Substitutions in a nanobody against an AlpA family phage regulatory protein

The target is an AlpA family phage regulatory protein from Pseudomonadota: MQTAPQSSEQSNSPPIPIKALRIKDVLEKTGLSRTHTYRLIERGDHPKPIQLSERVFLWDEADIDEWLIAKFKEAR

The starting nanobody, numbered sequentially along its chain, is: QVQLVESGGGLVQAGGSLRLSCAASGFTSDVLEMYWYRQAPGKEREWVAAIYGRTKKLRYADSVKGRFTISRDNAKNTVYLQMNSLKPEDTAVYYCNVVTRTRSGTPEEYWGQGTQVTVSA

Computed backbone of the complex, before any changes:
Amino acid sequence: MQTAPQSSEQSNSPPIPIKALRIKDVLEKTGLSRTHTYRLIERGDHPKPIQLSERVFLWDEADIDEWLIAKFKEAR
Amino acid sequence: QVQLVESGGGLVQAGGSLRLSCAASGFTSDVLEMYWYRQAPGKEREWVAAIYGRTKKLRYADSVKGRFTISRDNAKNTVYLQMNSLKPEDTAVYYCNVVTRTRSGTPEEYWGQGTQVTVSA
Repeated sequence: MQTAPQSSEQSNSPPIPIKALRIKDVLEKTGLSRTHTYRLIERGDHPKPIQLSERVFLWDEADIDEWLIAKFKEAR
Repeated sequence: QVQLVESGGGLVQAGGSLRLSCAASGFTSDVLEMYWYRQAPGKEREWVAAIYGRTKKLRYADSVKGRFTISRDNAKNTVYLQMNSLKPEDTAVYYCNVVTRTRSGTPEEYWGQGTQVTVSA
């Protein structure tokens, strides 16, 4: 009896995998300082993280990419 | 294969209105951003309006703020630009621009062929 080829295909996978970033990764990608990044977040001008725990914050890389690409496109 | 098709351009008198459409098809990736750009003869292409795919934020260039409105119909995979109070300086070819994410997370960018808008004095 033939079964679905589970080992070779991901028919139920989302099209784009999620990549979580820590603050260090965000700063490396954007080129901004930690202080400036949090200042922008307070003003609503930068993607907000989710909070996993008291001291652990994560960003979705796609949100960072959307924001950063827009900054460059809208500047010129 | 990805296709962007603009429509709705034409000739209109100053003070008039037009609505541009950008029908998008063939995407297998998530859309990050959709833009309208324009290019007048002898000038560089410039952004006009944007709608972000994730945050849903709307952005406008200062020269069109208050006069143009960008919107999206997700069911039709179509982006619109409502242009009111048109001025002769709005005369340009208008381009639809879409940024997507591939399955690997790499952004990719697509452009339409453009639609002419001419605003007579």

All structures and binding effects here are computed estimates that only experiments could confirm.

Candidate 1. If the binder undergoes p.Tyr35Arg in CDR1 and p.Arg54Asn in CDR2, its complex is predicted to form far less readily. In the starting design, Tyr35 lies against target Lys73 and Glu74, while Arg54 forms salt bridges with target Asp60 and Asp63. The variant cannot be placed reliably. Losing those bridges or bringing positive charge near target Lys73 could each be responsible. The starting design stays.

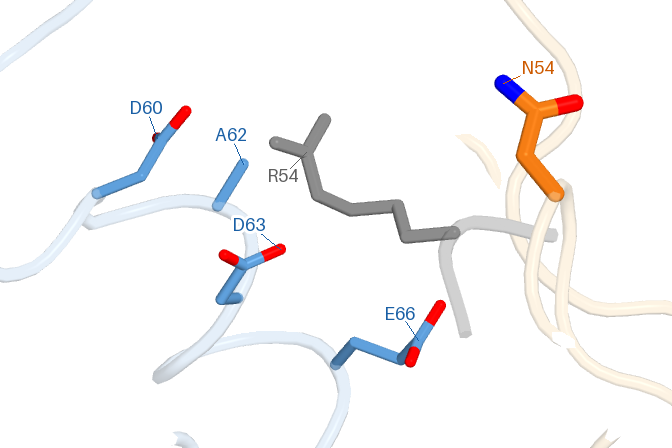
Binder p.Arg54Asn, laid onto the earlier pose near target Asp60, Ala62, Asp63 and Glu66, with the old side chain gray, the new one orange and target residues blue. These views use one predicted model apiece and draw its polar contacts as dashes; the text goes by what most predictions agree on, which may be fewer bonds.

Candidate 2. Applied to CDR2, p.Thr55Ala yields a tighter predicted binder. Thr55 hydrogen-bonds to target Glu66, and Ala55 does so through its backbone, so the hydroxyl appears dispensable. Binder Tyr52 also takes over from Arg59 in packing against target Glu74. The substitution is carried forward.

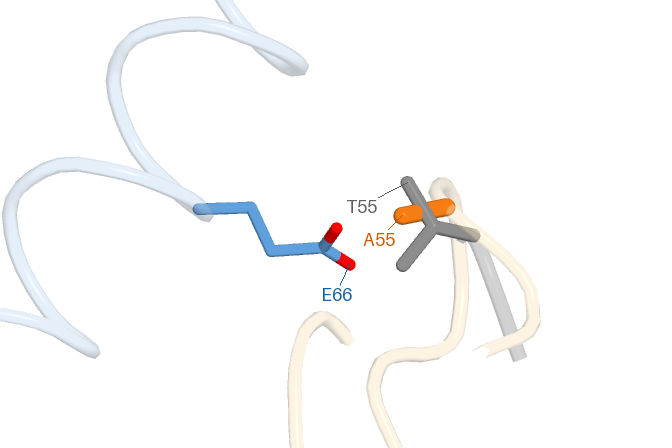
Binder p.Thr55Ala beside target Glu66.

Candidate 3. Following p.Glu33Ser in CDR1 and p.Gly53Leu in CDR2, computed affinity increases over the best design so far. Glu33 contacts target Glu66, Ile69 and Ala70, whereas Ser33 has no lasting partner. Position 53 keeps its backbone hydrogen bond to target Glu66. Binder Leu32 gains contact with target Asp65, and binder Tyr35 lets go of target Glu74. Removing a carboxylate beside an acidic helix may help, though neither substitution is tested alone. Both are kept.

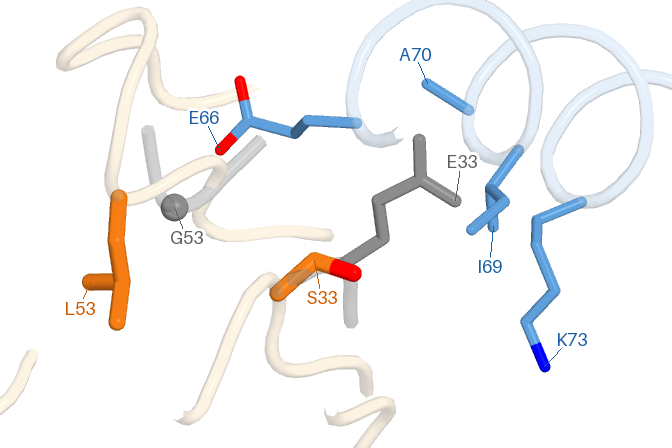
Binder p.Glu33Ser and p.Gly53Leu with target Glu66, Ile69, Ala70 and Lys73.

Candidate 4. With p.Ser29Phe introduced in CDR1, predicted affinity holds steady. Ser29 makes no persistent contact, and the new ring only grazes target Ser13 and Ile16, probably burying too little surface to matter. It is not adopted.

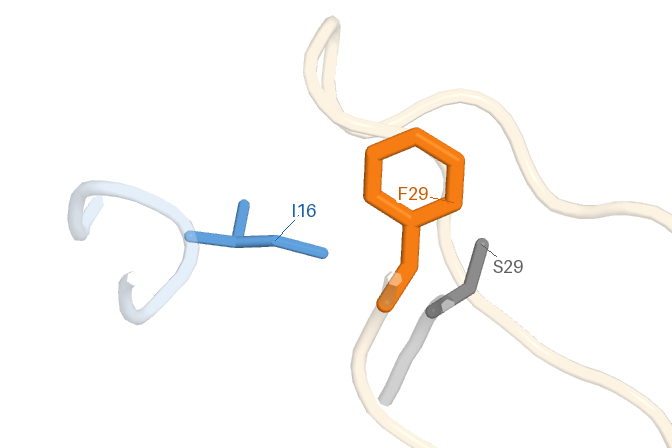
Binder p.Ser29Phe near target Ile16.

Candidate 5. For p.Ser29Phe together with p.Glu109Asp in CDR3, modelled affinity is essentially unaltered. Phe29 finds no stable partner, and the shorter Asp109 preserves the salt bridge to target Lys73, suggesting that either acid serves. Binder Arg101 gains contact with target Ile16 and loses its bridges to target Glu61 and Asp65. The pair is set aside.

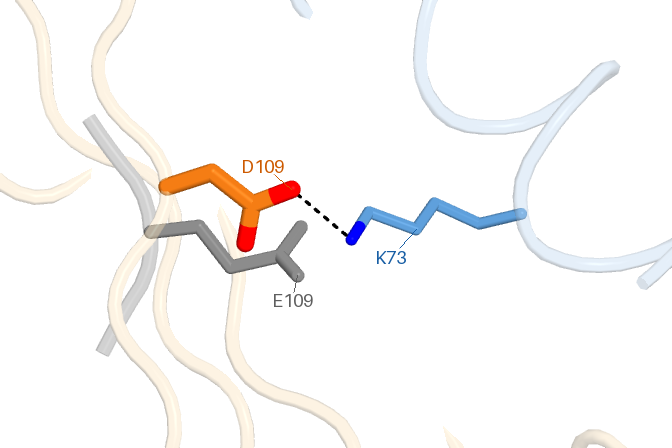
Binder p.Glu109Asp beside target Lys73.

Candidate 6. If the binder takes p.Asp30Glu, p.Tyr52Leu, p.Pro107Ile and p.Glu109Asp, spread over all three CDRs, the complex is expected to form more readily. The pose moves, but position 30 still meets target Ile16, 107 meets target Ile69, and 109 pairs with target Lys73. Leu52 keeps tyrosine's packing against target Glu66 and Ala70 while giving up Glu74. The aliphatic side chains at 52 and 107 may fit the helix surface better, but their contributions are not isolated. All four enter the best design so far.

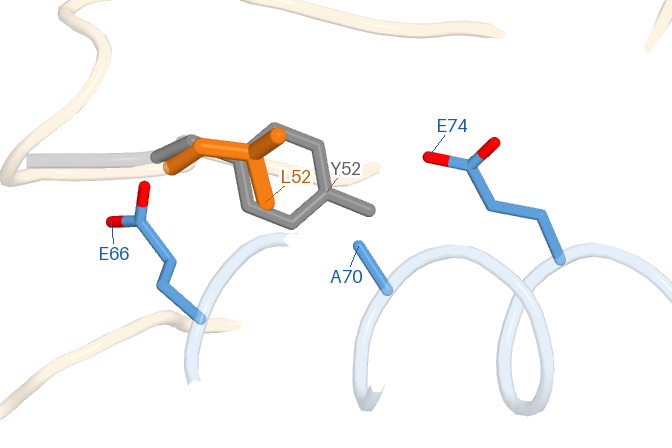
Binder p.Tyr52Leu with target Glu66, Ala70 and Glu74.

Candidate 7. In CDR1, p.Leu32Tyr yields a looser predicted binder. Leu32 rests against target Asp65 and Glu66. Tyrosine additionally reaches target Ile69 and Ala62, hydrogen-bonding to the latter's backbone. However, the binder shifts: its Arg101 loses packing with target Ala62 and Asp65, and its Arg54 with target Asp63. The larger ring seems to gain contacts at its neighbours' expense, and Leu32 stays.

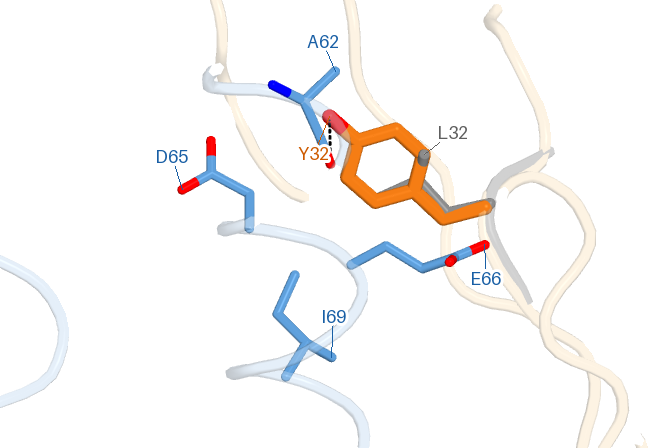
Binder p.Leu32Tyr with target Ala62, Asp65, Glu66 and Ile69, the old binder laid onto the new pose.

Candidate 8. Following p.Arg103Ile in CDR3, computed affinity is maintained. Arg103 hydrogen-bonds to the backbone of target Pro15 and lies along Ile16 and Pro17, while isoleucine retains only the Pro17 contact. The grip on this target loop may therefore contribute little. Arg103 remains.

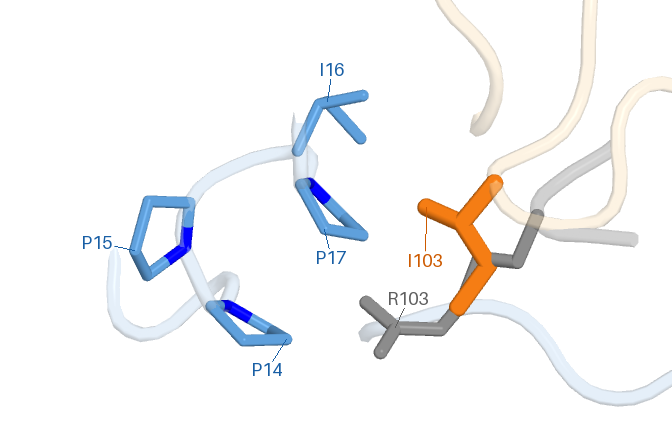
Binder p.Arg103Ile beside target Pro14, Pro15, Ile16 and Pro17.

Candidate 9. With p.Leu52Phe and p.Asp109Asn introduced, predicted affinity falls. Phe52 covers target Glu66 and Ala70 as leucine does, but neutral Asn109 offers target Lys73 a hydrogen bond in place of a salt bridge. In the altered pose, binder framework residue Tyr37 also loses that lysine. The missing charge is a plausible cause, although the ring at 52 could contribute. Neither is kept.

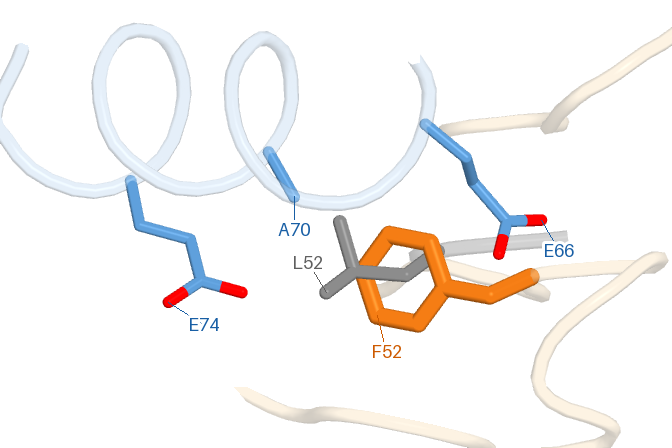
Binder p.Leu52Phe with target Glu66, Ala70 and Glu74.

Candidate 10. For p.Leu52Arg combined with p.Thr102Asp, p.Glu108Tyr and p.Asp109Glu in CDR3, modelled affinity is about unchanged. Arg52 keeps the packing against target Glu66 and Ala70 and adds a salt bridge to target Glu74, perhaps offset by its closeness to positively charged target Lys71. Binder positions 102 and 108 have no steady partners before or after, and Glu109 still pairs with target Lys73. None is carried forward.

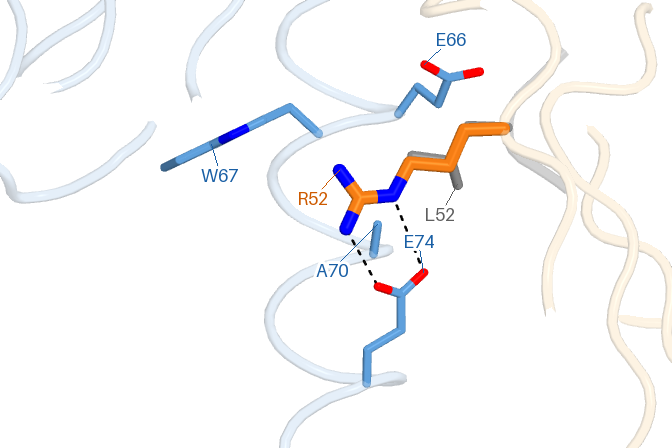
Binder p.Leu52Arg with target Glu66, Trp67, Ala70 and Glu74.

Candidate 11. If the binder undergoes the reversion p.Glu30Asp, the complex is predicted to form about as readily. Glu30 leans on target Ile16, which the shorter aspartate merely brushes in a shifted pose. This suggests that position 30 supplies little of the gain in candidate 6. Glu30 is retained.

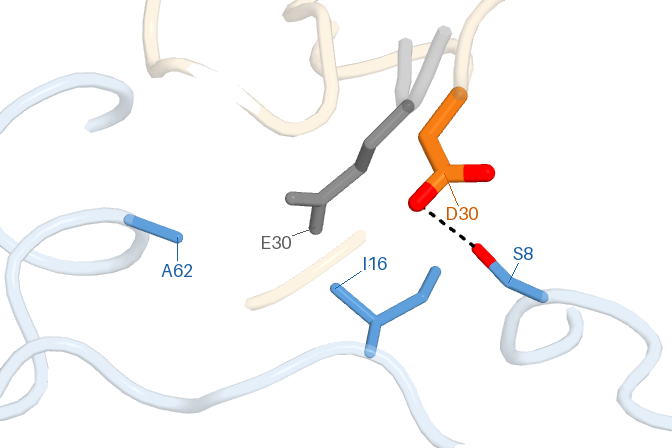
Binder p.Glu30Asp with target Ser8, Ile16 and Ala62.

Candidate 12. Applied together, p.Tyr35Asn, p.Leu52Pro, p.Gly105Trp and p.Asp109Tyr yield a far looser predicted binder. Beforehand, Tyr35 and Leu52 flank target Ala70, Gly105 in CDR3 skims target Asp65, and Asp109 pairs with target Lys73. No trustworthy pose emerges, so the new contacts are unknown. Proline could distort CDR2, tryptophan could crowd the helix, and tyrosine cannot replace the acid's charge. All are discarded.

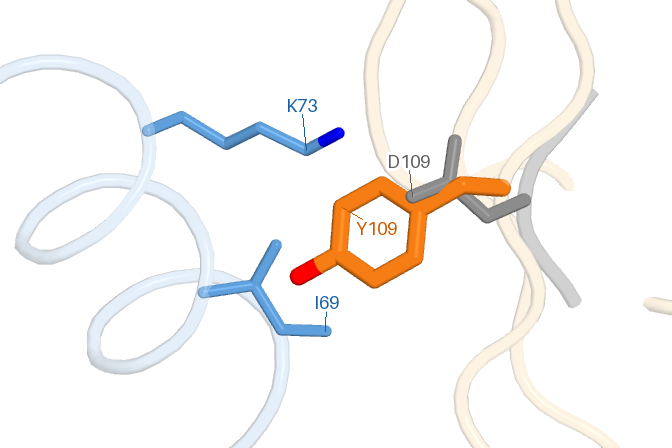
Binder p.Asp109Tyr, laid onto the earlier pose near target Ile69 and Lys73.

Candidate 13. Following p.Leu52Val and p.Ile107Ala, computed affinity decreases relative to the best design so far. Val52 still meets target Glu66 but no longer reaches Ala70, and Ala107 hardly contacts target Ile69, against which isoleucine sits. Both side chains are smaller, so reduced nonpolar packing is a likely explanation, with each one's share unknown. Leu52 and Ile107 stay.

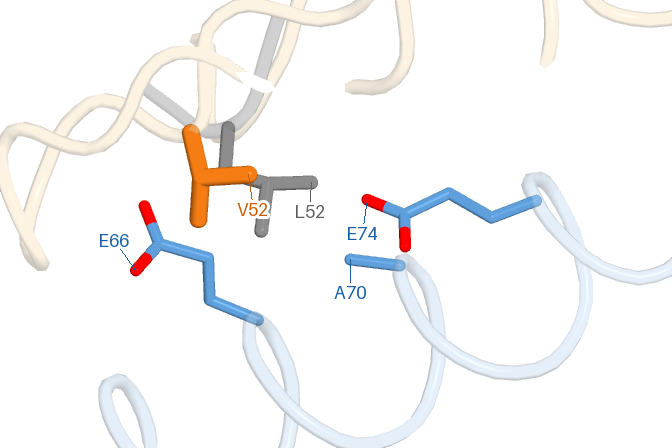
Binder p.Leu52Val with target Glu66, Ala70 and Glu74.

Candidate 14. With p.Glu30Asp, p.Leu53Gly, p.Ile107Pro and p.Asp109Glu restoring their starting residues, predicted affinity falls. Each position keeps its target partner, so the direct contacts do not explain the drop. Elsewhere, binder Tyr37 and Arg101 lose packing with target Lys73 and Asp65, respectively. Since the acid exchanges appear neutral in earlier candidates, position 53, position 107 or both are the likelier source. The reversions are dropped.

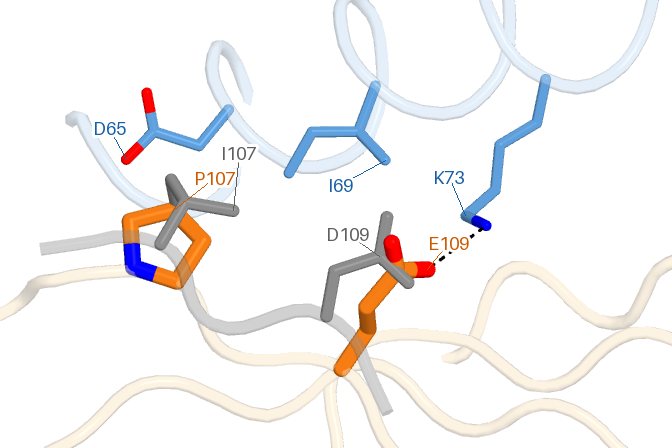
Binder p.Ile107Pro and p.Asp109Glu with target Asp65, Ile69 and Lys73.

Candidate 15. For p.Leu53Arg and p.Arg59His in CDR2, expected affinity is essentially unaltered. Position 53 bonds to target Glu66 through its backbone, which arginine also provides. His59 trades a salt bridge with target Glu74 for a hydrogen bond, but also removes a like charge near target Lys71, and these effects may cancel. Neither is adopted.

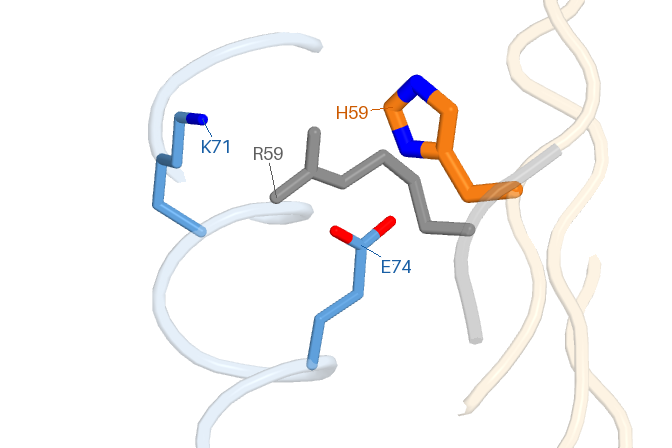
Binder p.Arg59His with target Lys71 and Glu74.

Candidate 16. If the binder undergoes p.Tyr35Asn and p.Arg103Lys, the complex is predicted to form about as readily. Asn35 keeps contact with target Lys73 but loses Ala70, and as the pose adjusts, binder framework residue Trp47 also meets that lysine. Lys103 loses the bond to target Pro15 and only grazes Ile16 and Pro17. Tolerance of Asn35 here suggests that it does not by itself explain candidate 12. The pair is not kept.

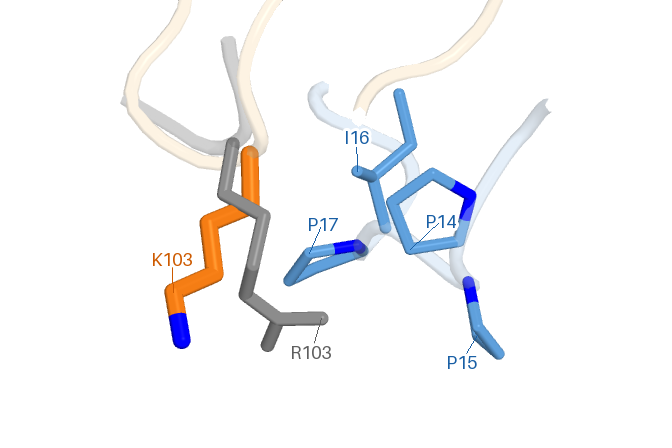
Binder p.Arg103Lys beside target Pro14, Pro15, Ile16 and Pro17.

The best design overall is candidate 6, which has a confidently modelled interface and is predicted to bind far better than the start. It carries p.Asp30Glu, p.Glu33Ser, p.Tyr52Leu, p.Gly53Leu, p.Thr55Ala, p.Pro107Ile and p.Glu109Asp.

Its sequence is: QVQLVESGGGLVQAGGSLRLSCAASGFTSEVLSMYWYRQAPGKEREWVAAILLRAKKLRYADSVKGRFTISRDNAKNTVYLQMNSLKPEDTAVYYCNVVTRTRSGTIEDYWGQGTQVTVSA

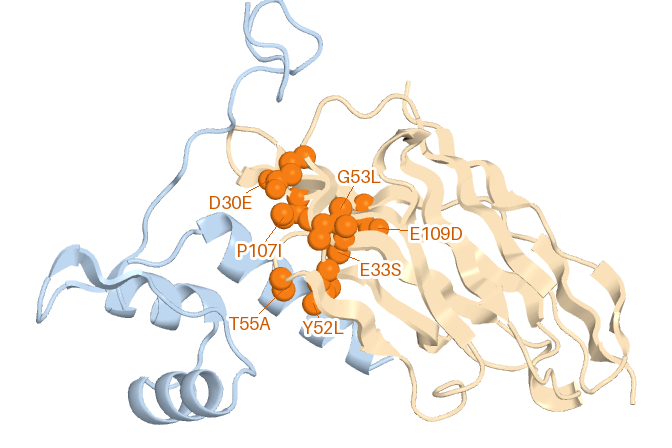
The whole final complex, with the target pale blue, the binder pale orange and side chains that differ from the start as orange spheres.

The predictions favor a binder that matches the charges along the target helix from Glu61 to Glu74. At the acidic end, binder Arg54 pairs with target Asp60 and Asp63, and binder Arg101 with target Glu61 and Asp65, though neither arginine is tested alone. The backbone of binder residues 53 to 55 holds target Glu66, with alanine preferred to threonine at 55. Target Lys73 is met by binder Tyr37, Asn97 and an acid at 109, either aspartate or glutamate.

Between these charges, the favored design covers target Ile69 and Ala70 with binder Val99, Ile107 and Leu52, and has a small neutral residue at 33 along with leucine at 53. Binder positions 29, 30, 59 and 103 tolerate the alternatives tried. The predictions argue against tyrosine at 32 and, on the less certain evidence of combined substitutions, against shrinking 52 and 107 together, removing the charge at 54 or 109, or placing arginine at 35, proline at 52 or tryptophan at 105.